Biochemist: The target is an HTH hxlR-type domain-containing protein from Kibdelosporangium sp. MJ126-NF4.

Target sequence: MTGWSLPHQQAVSEAVNLLKGKWTLPVLAALALGERQNKDILTSINSHIASTDGDSNALSHRVLTDTLQRATEDGLIERNAEHGTFGAVRYRLTTKGRSLLRAIFPLAKWGLQYYGPS

Starting minibinder sequence: MSKDEIKELIREMVEIVEKIMPGNPEYVEEMKDWAEEVIETLEDADEEERERAEDRAVAYFAYALVSLISQ

Structural biologist: All structures and binding changes here are computed predictions, not measurements.

Biochemist: The binder's Ile16, in helix 1, rests against target Phe105, Lys109 and Leu112. Where does I16T belong: stronger binder, weaker binder, or no change?

Structural biologist: Stronger, as predicted, so it becomes the running best. Thr16 keeps only target Phe105, while binder Ile20 picks up target Leu112. A smaller side chain may let the helix settle differently.

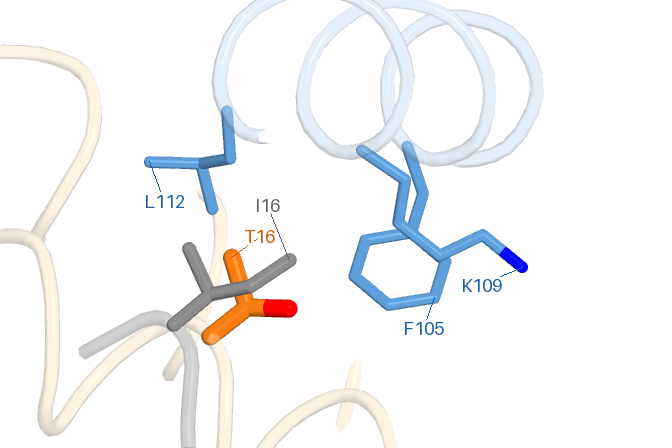
I16T beside target Phe105, Lys109 and Leu112, with the old side chain gray, the new one orange and target residues blue. Dashes in these pictures mark polar contacts in a single prediction; the text counts only contacts that most of the models share.

Biochemist: Binder Met13 also touches target Phe105. Does M13I weaken binding?

Structural biologist: Yes, it is predicted weaker and is dropped. Ile13 still meets that ring, but binder Lys19 loses target Leu112. In this setting, branching near the backbone may nudge the helix.

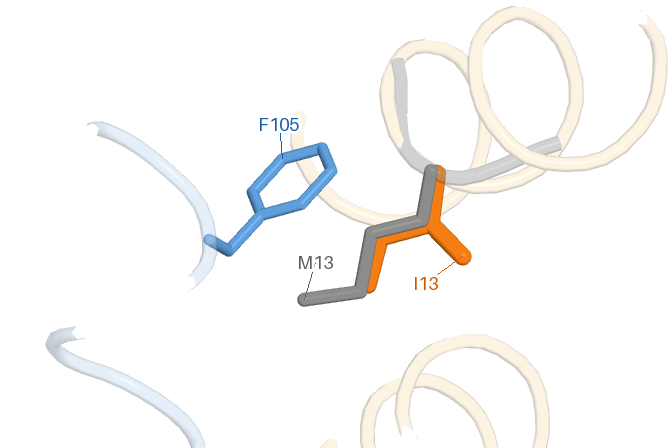
M13I beside target Phe105.

Biochemist: Binder Leu9 and Met13 both lie against target Phe105. Are L9M and M13L together likely to reinforce the interaction?

Structural biologist: No, they are predicted to undermine it badly. Leu13 keeps the contact, but Met9 has no steady partner. Binder Glu12 also leaves target Phe105, and binder Lys19 leaves target Leu112. Helix 1 seems to fit less well, though neither mutation can be blamed alone.

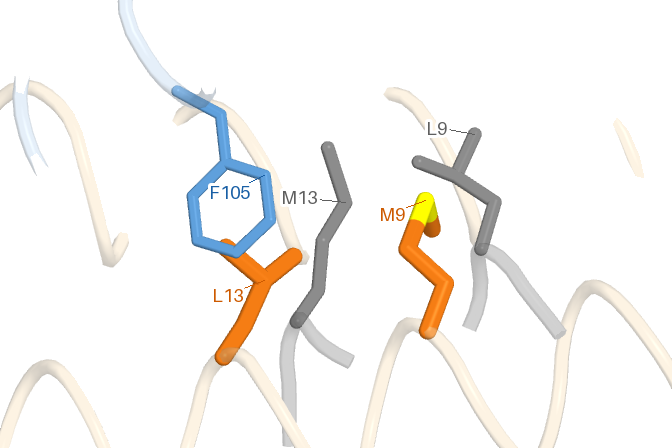
L9M and M13L beside target Phe105.

Biochemist: In helix 3, binder Phe61 nestles against target Ile104, Phe105 and Ala108. Would F61K make the binder better?

Structural biologist: Probably not; it looks far worse, and the binder can no longer be placed reliably. Lysine presumably sacrifices the aromatic packing and brings a charge into a greasy patch.

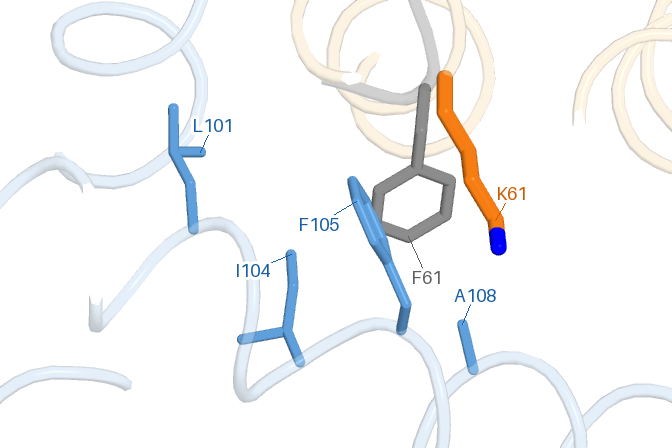
F61K among target Leu101, Ile104, Phe105 and Ala108.

Biochemist: Near the end of helix 3, binder Ile69 touches target Leu25 and Pro26, and binder Ser70 touches target Ile49. What happens to affinity with I69M and S70N?

Structural biologist: Predicted affinity holds about steady, and the pair is not kept. Met69 retains target Leu25 and Asn70 retains target Ile49, while binder Val66 loses target His48. This end seems to tolerate modest substitutions.

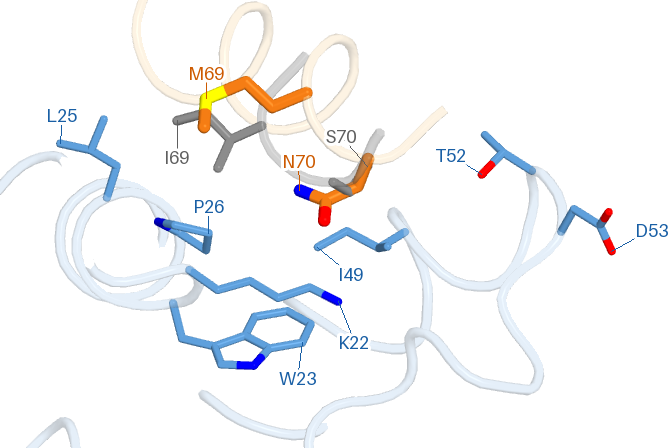
I69M and S70N near target residues including Leu25, Pro26 and Ile49.

Biochemist: Binder Ala59, in helix 3, sits against target Ala32 and Leu33. Is A59V beneficial, detrimental, or neutral?

Structural biologist: Detrimental in the prediction, so the running best still carries only I16T. Val59 has the same partners. Its extra bulk may crowd them, and valine generally suits a helix less well than alanine.

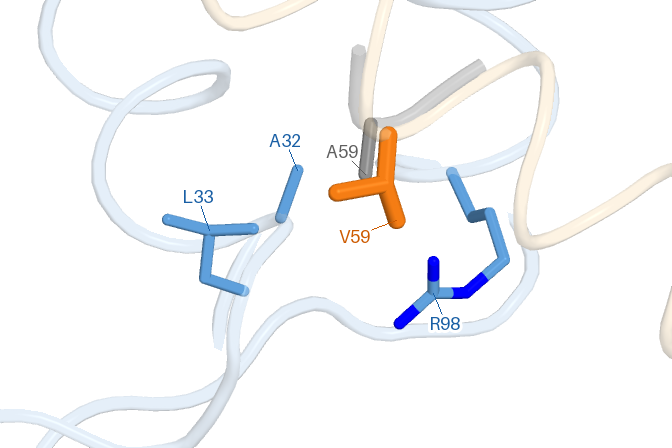
A59V beside target Ala32, Leu33 and Arg98.

Biochemist: Binder Met13 touches target Phe105, binder Val58 meets target Leu101 and Arg102, and binder Ser67 grazes target His48. How would you sort M13I, V58H and S67Y together: stronger, weaker, or no change?

Structural biologist: Predicted stronger, and all three enter the running best. Ile13, His58 and Tyr67 touch target Phe105, Arg102 and Thr52, respectively. The binder shifts, bringing its Tyr27 to target His48, its Arg56 to target Leu33, and its Glu51 into a salt bridge with target Arg102. Its Lys19 and Ile20 leave target Leu112, and its Ala59 eases off target Ala32. The new seating may explain the gain. M13I was unfavorable alone, so its companions either outweigh it or change its effect.

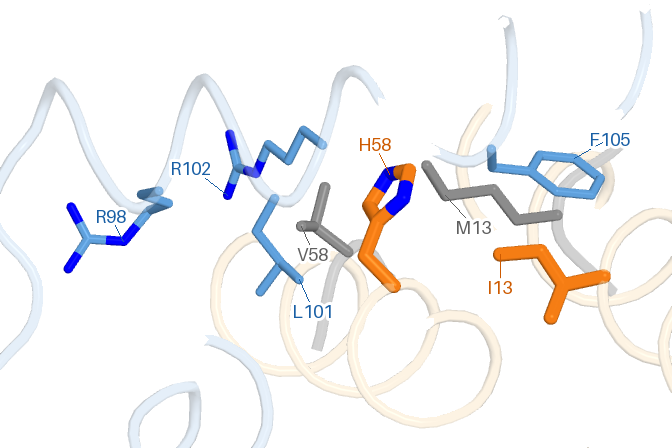
V58H and M13I with target Arg98, Leu101, Arg102 and Phe105.

Biochemist: Binder Glu54, in helix 3, lies against target Arg102 and forms a salt bridge with it. Does E54W make a weaker binder?

Structural biologist: Yes, weaker by prediction. Trp54 still touches the arginine, without the charge pairing. The lost bridge need not be the cause, since a bulky ring may simply suit this polar spot poorly.

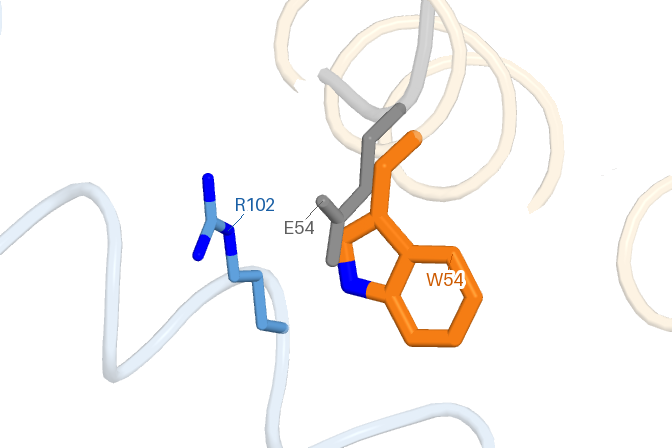
E54W beside target Arg102.

Biochemist: Binder His58 also leans on target Arg102. Is H58S likely to reinforce the interaction?

Structural biologist: No, it is expected to undermine it severely. Ser58 hardly reaches the arginine, although binder Ile20 regains target Leu112. Serine is probably too short to fill this space.

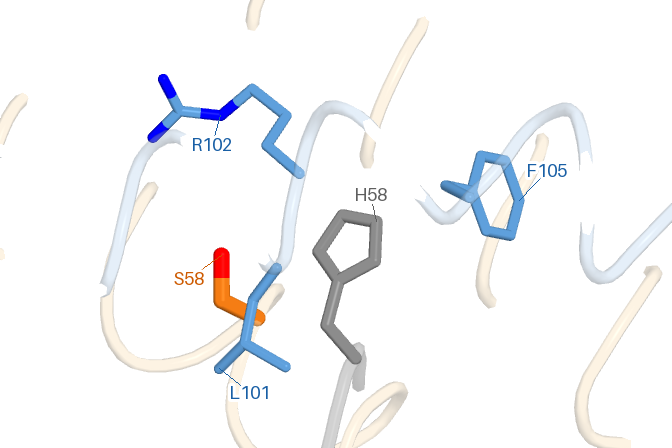
H58S with target Leu101, Arg102 and Phe105.

Biochemist: Binder Thr16 now touches target Phe105 and Leu112, while binder Glu54 and His58 engage target Arg102. Would T16I, E54R and H58S together improve the design?

Structural biologist: Probably not; it looks much worse. Ile16 keeps both partners, Arg54 puts a positive charge against target Arg102, and Ser58 only brushes it. H58S was very costly alone and could account for this, so we learn little about the other two.

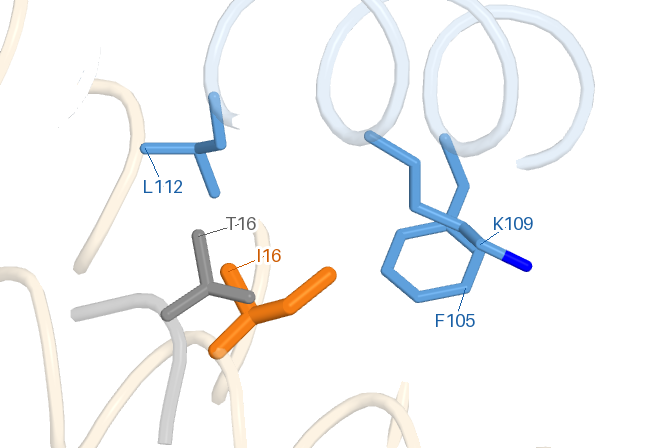
T16I beside target Phe105, Lys109 and Leu112.

Biochemist: Binder Arg56 contacts target Leu33. Binder Ala59 skims target Ala29 and Ala32, and binder Ala62 skims target Leu25, Ala29 and Leu101. What happens to affinity with R56I, A59L and A62L?

Structural biologist: Predicted affinity falls sharply, and no dependable binding arrangement emerges. The alanines may let helix 3 approach closely where leucines would prop it away, though the three effects cannot be separated. The running best stands.

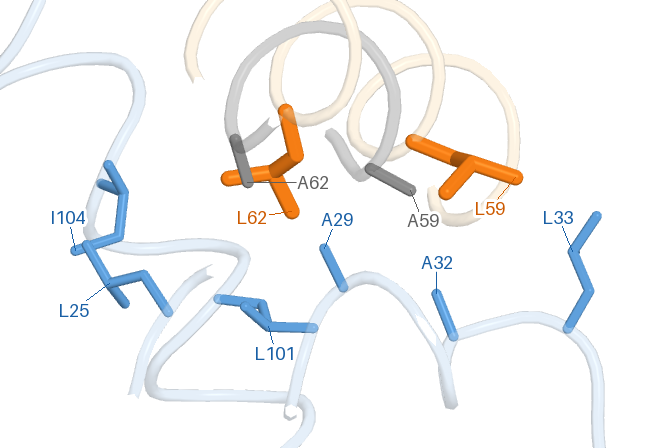
A59L and A62L near target residues including Leu25, Ala29, Ala32 and Leu101.

Biochemist: Further along helix 3, binder Val66 touches target Pro26 and Ile49. Choose a label for V66H: beneficial, detrimental, or neutral.

Structural biologist: Beneficial, as modelled, and it joins the running best. His66 keeps both partners, adds target Lys22 and Trp23, and hydrogen-bonds to that lysine's backbone. Binder Asp55 gains target Ala32, and binder Tyr63 gains target Pro26. Histidine probably suits the site because its ring can both pack and hydrogen-bond.

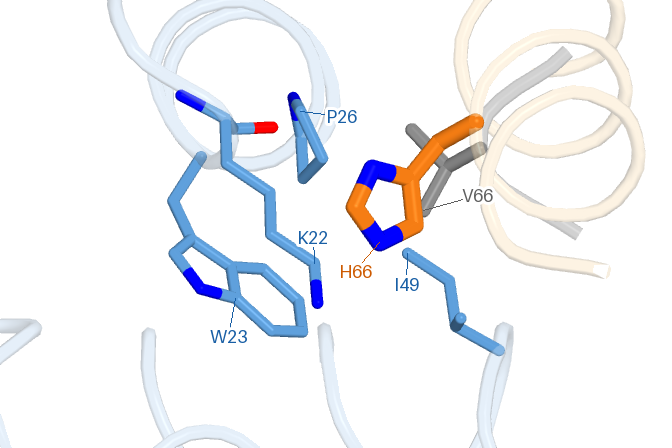
V66H among target Lys22, Trp23, Pro26 and Ile49.

Biochemist: Binder His66 has those contacts, while binder Tyr63 lies against target Pro26, Ala29, Ile45 and His48 and hydrogen-bonds to target Ser44 and the Ala30 backbone. Do Y63S and H66F together give a stronger binder, a weaker one, or no change?

Structural biologist: A far weaker one is predicted. Ser63 merely grazes target Ala29, and Phe66 keeps the packing without the hydrogen bond. Elsewhere, binder Glu12 and Tyr67 gain packing, but binder Thr16, Asn24 and Glu51 lose their links to target Leu112, Ser51 and Arg102, respectively. Losing the tyrosine ring and the hydrogen bonds at both sites plausibly explains the drop, in unknown shares.

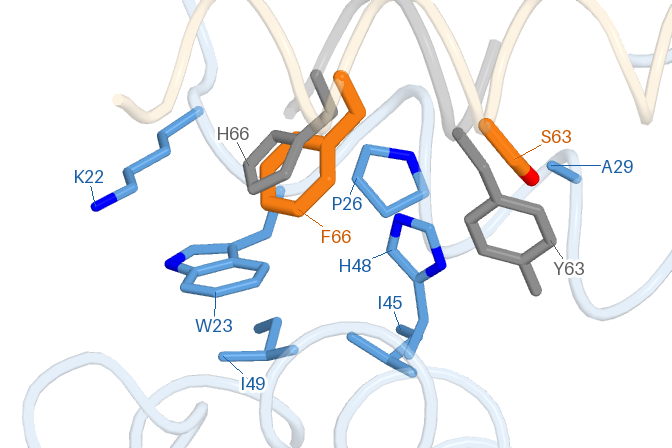
Y63S and H66F with target residues including Lys22, Pro26, Ala29 and His48.

Biochemist: Binder Glu29, in helix 2, has no consistent target contact. Does E29K weaken binding?

Structural biologist: No, predicted binding is essentially unchanged, and the mutation is not kept. Lys29 finds no steady partner either, which probably explains why reversing the charge matters little, although binder Asp55 loses target Ala32.

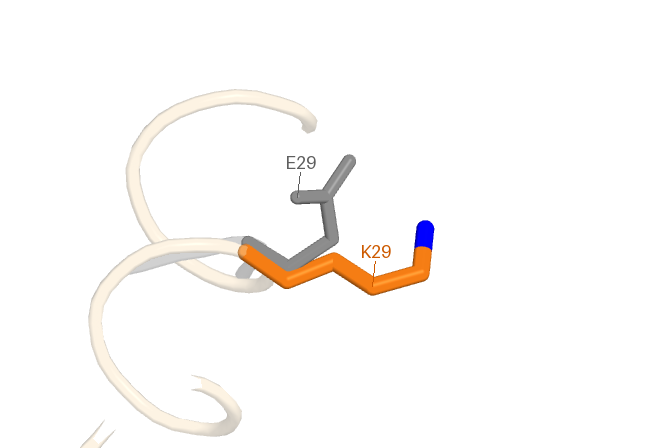
E29K, with no target residue close enough to draw.

Biochemist: Binder Asp55, in helix 3, touches target Ala32 and Arg98 and forms salt bridges with target Arg98 and Arg102. Is D55G likely to reinforce the interaction?

Structural biologist: No, the prediction has it undermined. Gly55 makes only glancing contact, and binder Asn24 loses its hydrogen bond to target Ser51. The missing salt bridges are a likely cause, and glycine may also loosen the helix.

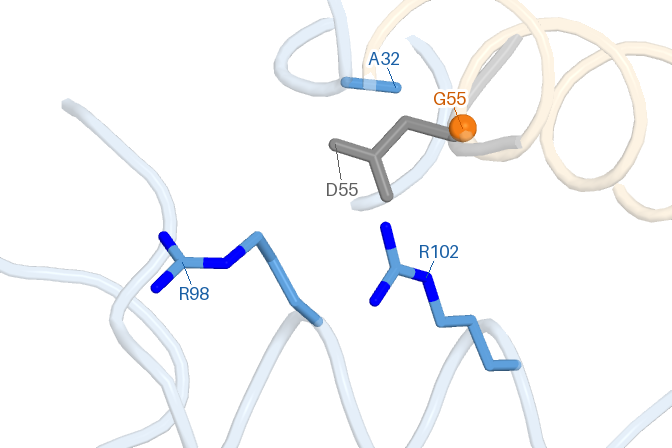
D55G beside target Ala32, Arg98 and Arg102.

Biochemist: Binder Glu12 touches target Phe105 and forms a salt bridge with target Lys109, while binder Glu30, in helix 2, has no steady partner. Would E12L with E30D make the binder better?

Structural biologist: Probably not; it looks about the same, and neither is kept. Leu12 retains the packing without the bridge, and Asp30 stays out of the interface. That bridge seems dispensable, or leucine's packing makes up for it.

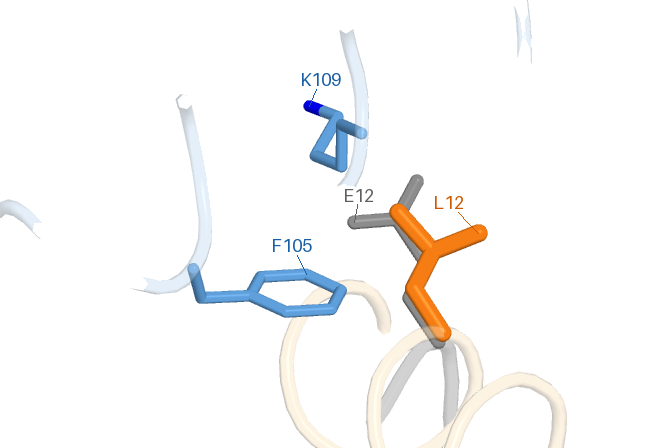
E12L beside target Phe105 and Lys109.

Biochemist: Binder His58 currently meets target Leu101 and Arg102. What does H58W do to affinity?

Structural biologist: Computed affinity falls steeply. Trp58 keeps both and adds target Phe105, and binder Lys19 and Leu65 gain contacts too. However, binder Leu9 leaves target Phe105, and target Arg102 loses its bridge to binder Glu51 and its packing with binder Glu54. The large ring may pry the interface out of position.

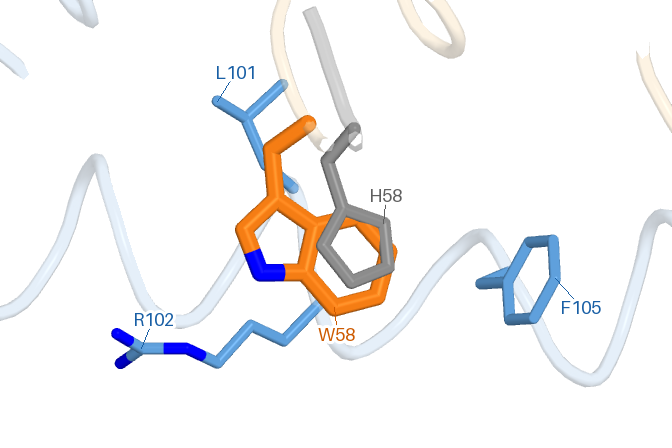
H58W with target Leu101, Arg102 and Phe105.

Biochemist: Binder Glu54 pairs with target Arg102, and binder Ser70 scarcely reaches target Lys22 and Asn57. Which label fits E54R with S70N: beneficial, detrimental, or neutral?

Structural biologist: Beneficial, by prediction, and both enter the running best. Asn70 rests on target Lys22, and Arg54 lies against target Arg102 despite their like charges. Binder Arg52 gains a hydrogen bond to the backbone of target Leu33, while binder Asn24 and Asp55 lose target Ser51 and Ala32, respectively. Nearby binder acids might offset the repulsion, but the contacts do not clearly explain the gain or assign it to either mutation.

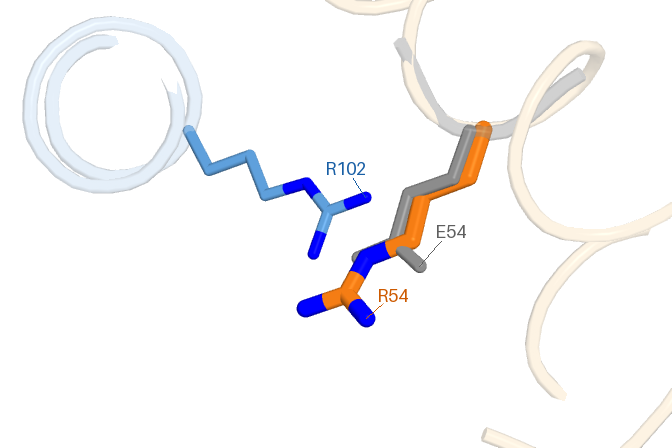
E54R beside target Arg102.

Biochemist: Binder Leu42, in helix 2, makes no lasting target contact. Is L42I stronger, weaker, or no change?

Structural biologist: No real change is predicted, and it is not kept. Ile42 also stays off the interface, so this conservative swap probably has little to disturb.

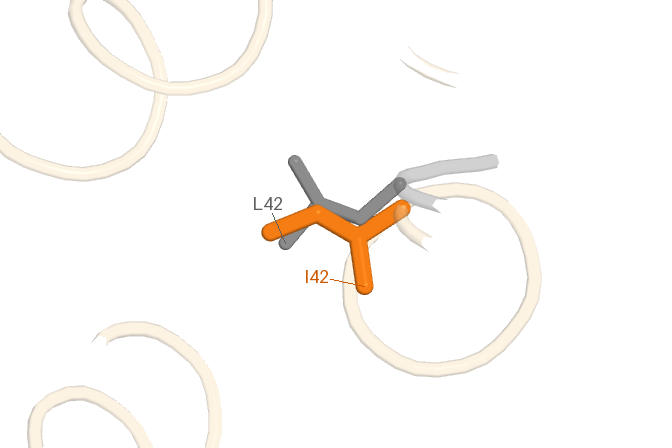
L42I, with no target residue near enough to show.

Biochemist: Which design is best overall?

Structural biologist: The one carrying M13I, I16T, E54R, V58H, V66H, S67Y and S70N. It is predicted to bind far better than the start, with a confidently modelled interface.

Final sequence: MSKDEIKELIREIVETVEKIMPGNPEYVEEMKDWAEEVIETLEDADEEERERARDRAHAYFAYALHYLINQ

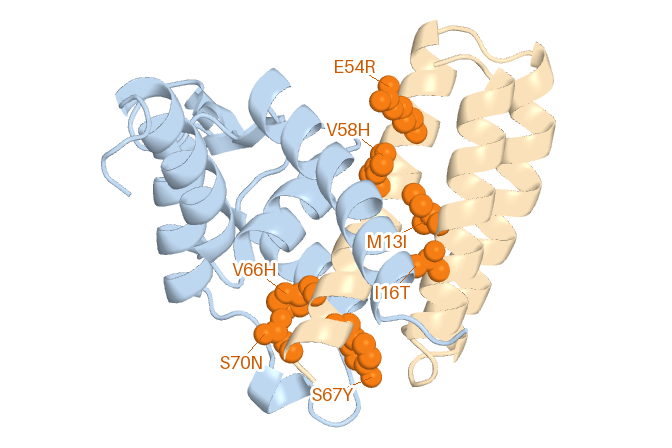
The final complex, with the target pale blue, the binder pale orange and side chains that differ from the start as orange spheres.

Biochemist: What does this target want from a binder?

Structural biologist: The predictions favor mostly nonpolar cover for target Phe105, supplied by binder Phe61, Leu9, Ile13 and a small Thr16. Around target Arg98 and Arg102, they favor an acid at binder position 55, supported by Glu51, and a medium-sized histidine at 58. Binder position 54 need not be acidic, at least alongside Asn70. Further along helix 3, they favor small residues at 59 and probably 62, then rings that both pack and hydrogen-bond, binder Tyr63 and His66, around target Pro26.

They argue against lysine at binder position 61, glycine at 55, tryptophan at 54, serine or tryptophan at 58, and extra bulk at 59. The evidence for binder positions 9, 62, 63, 67 and 70 comes only from combined mutations, and Ile13 was unfavorable alone, so those preferences are less certain.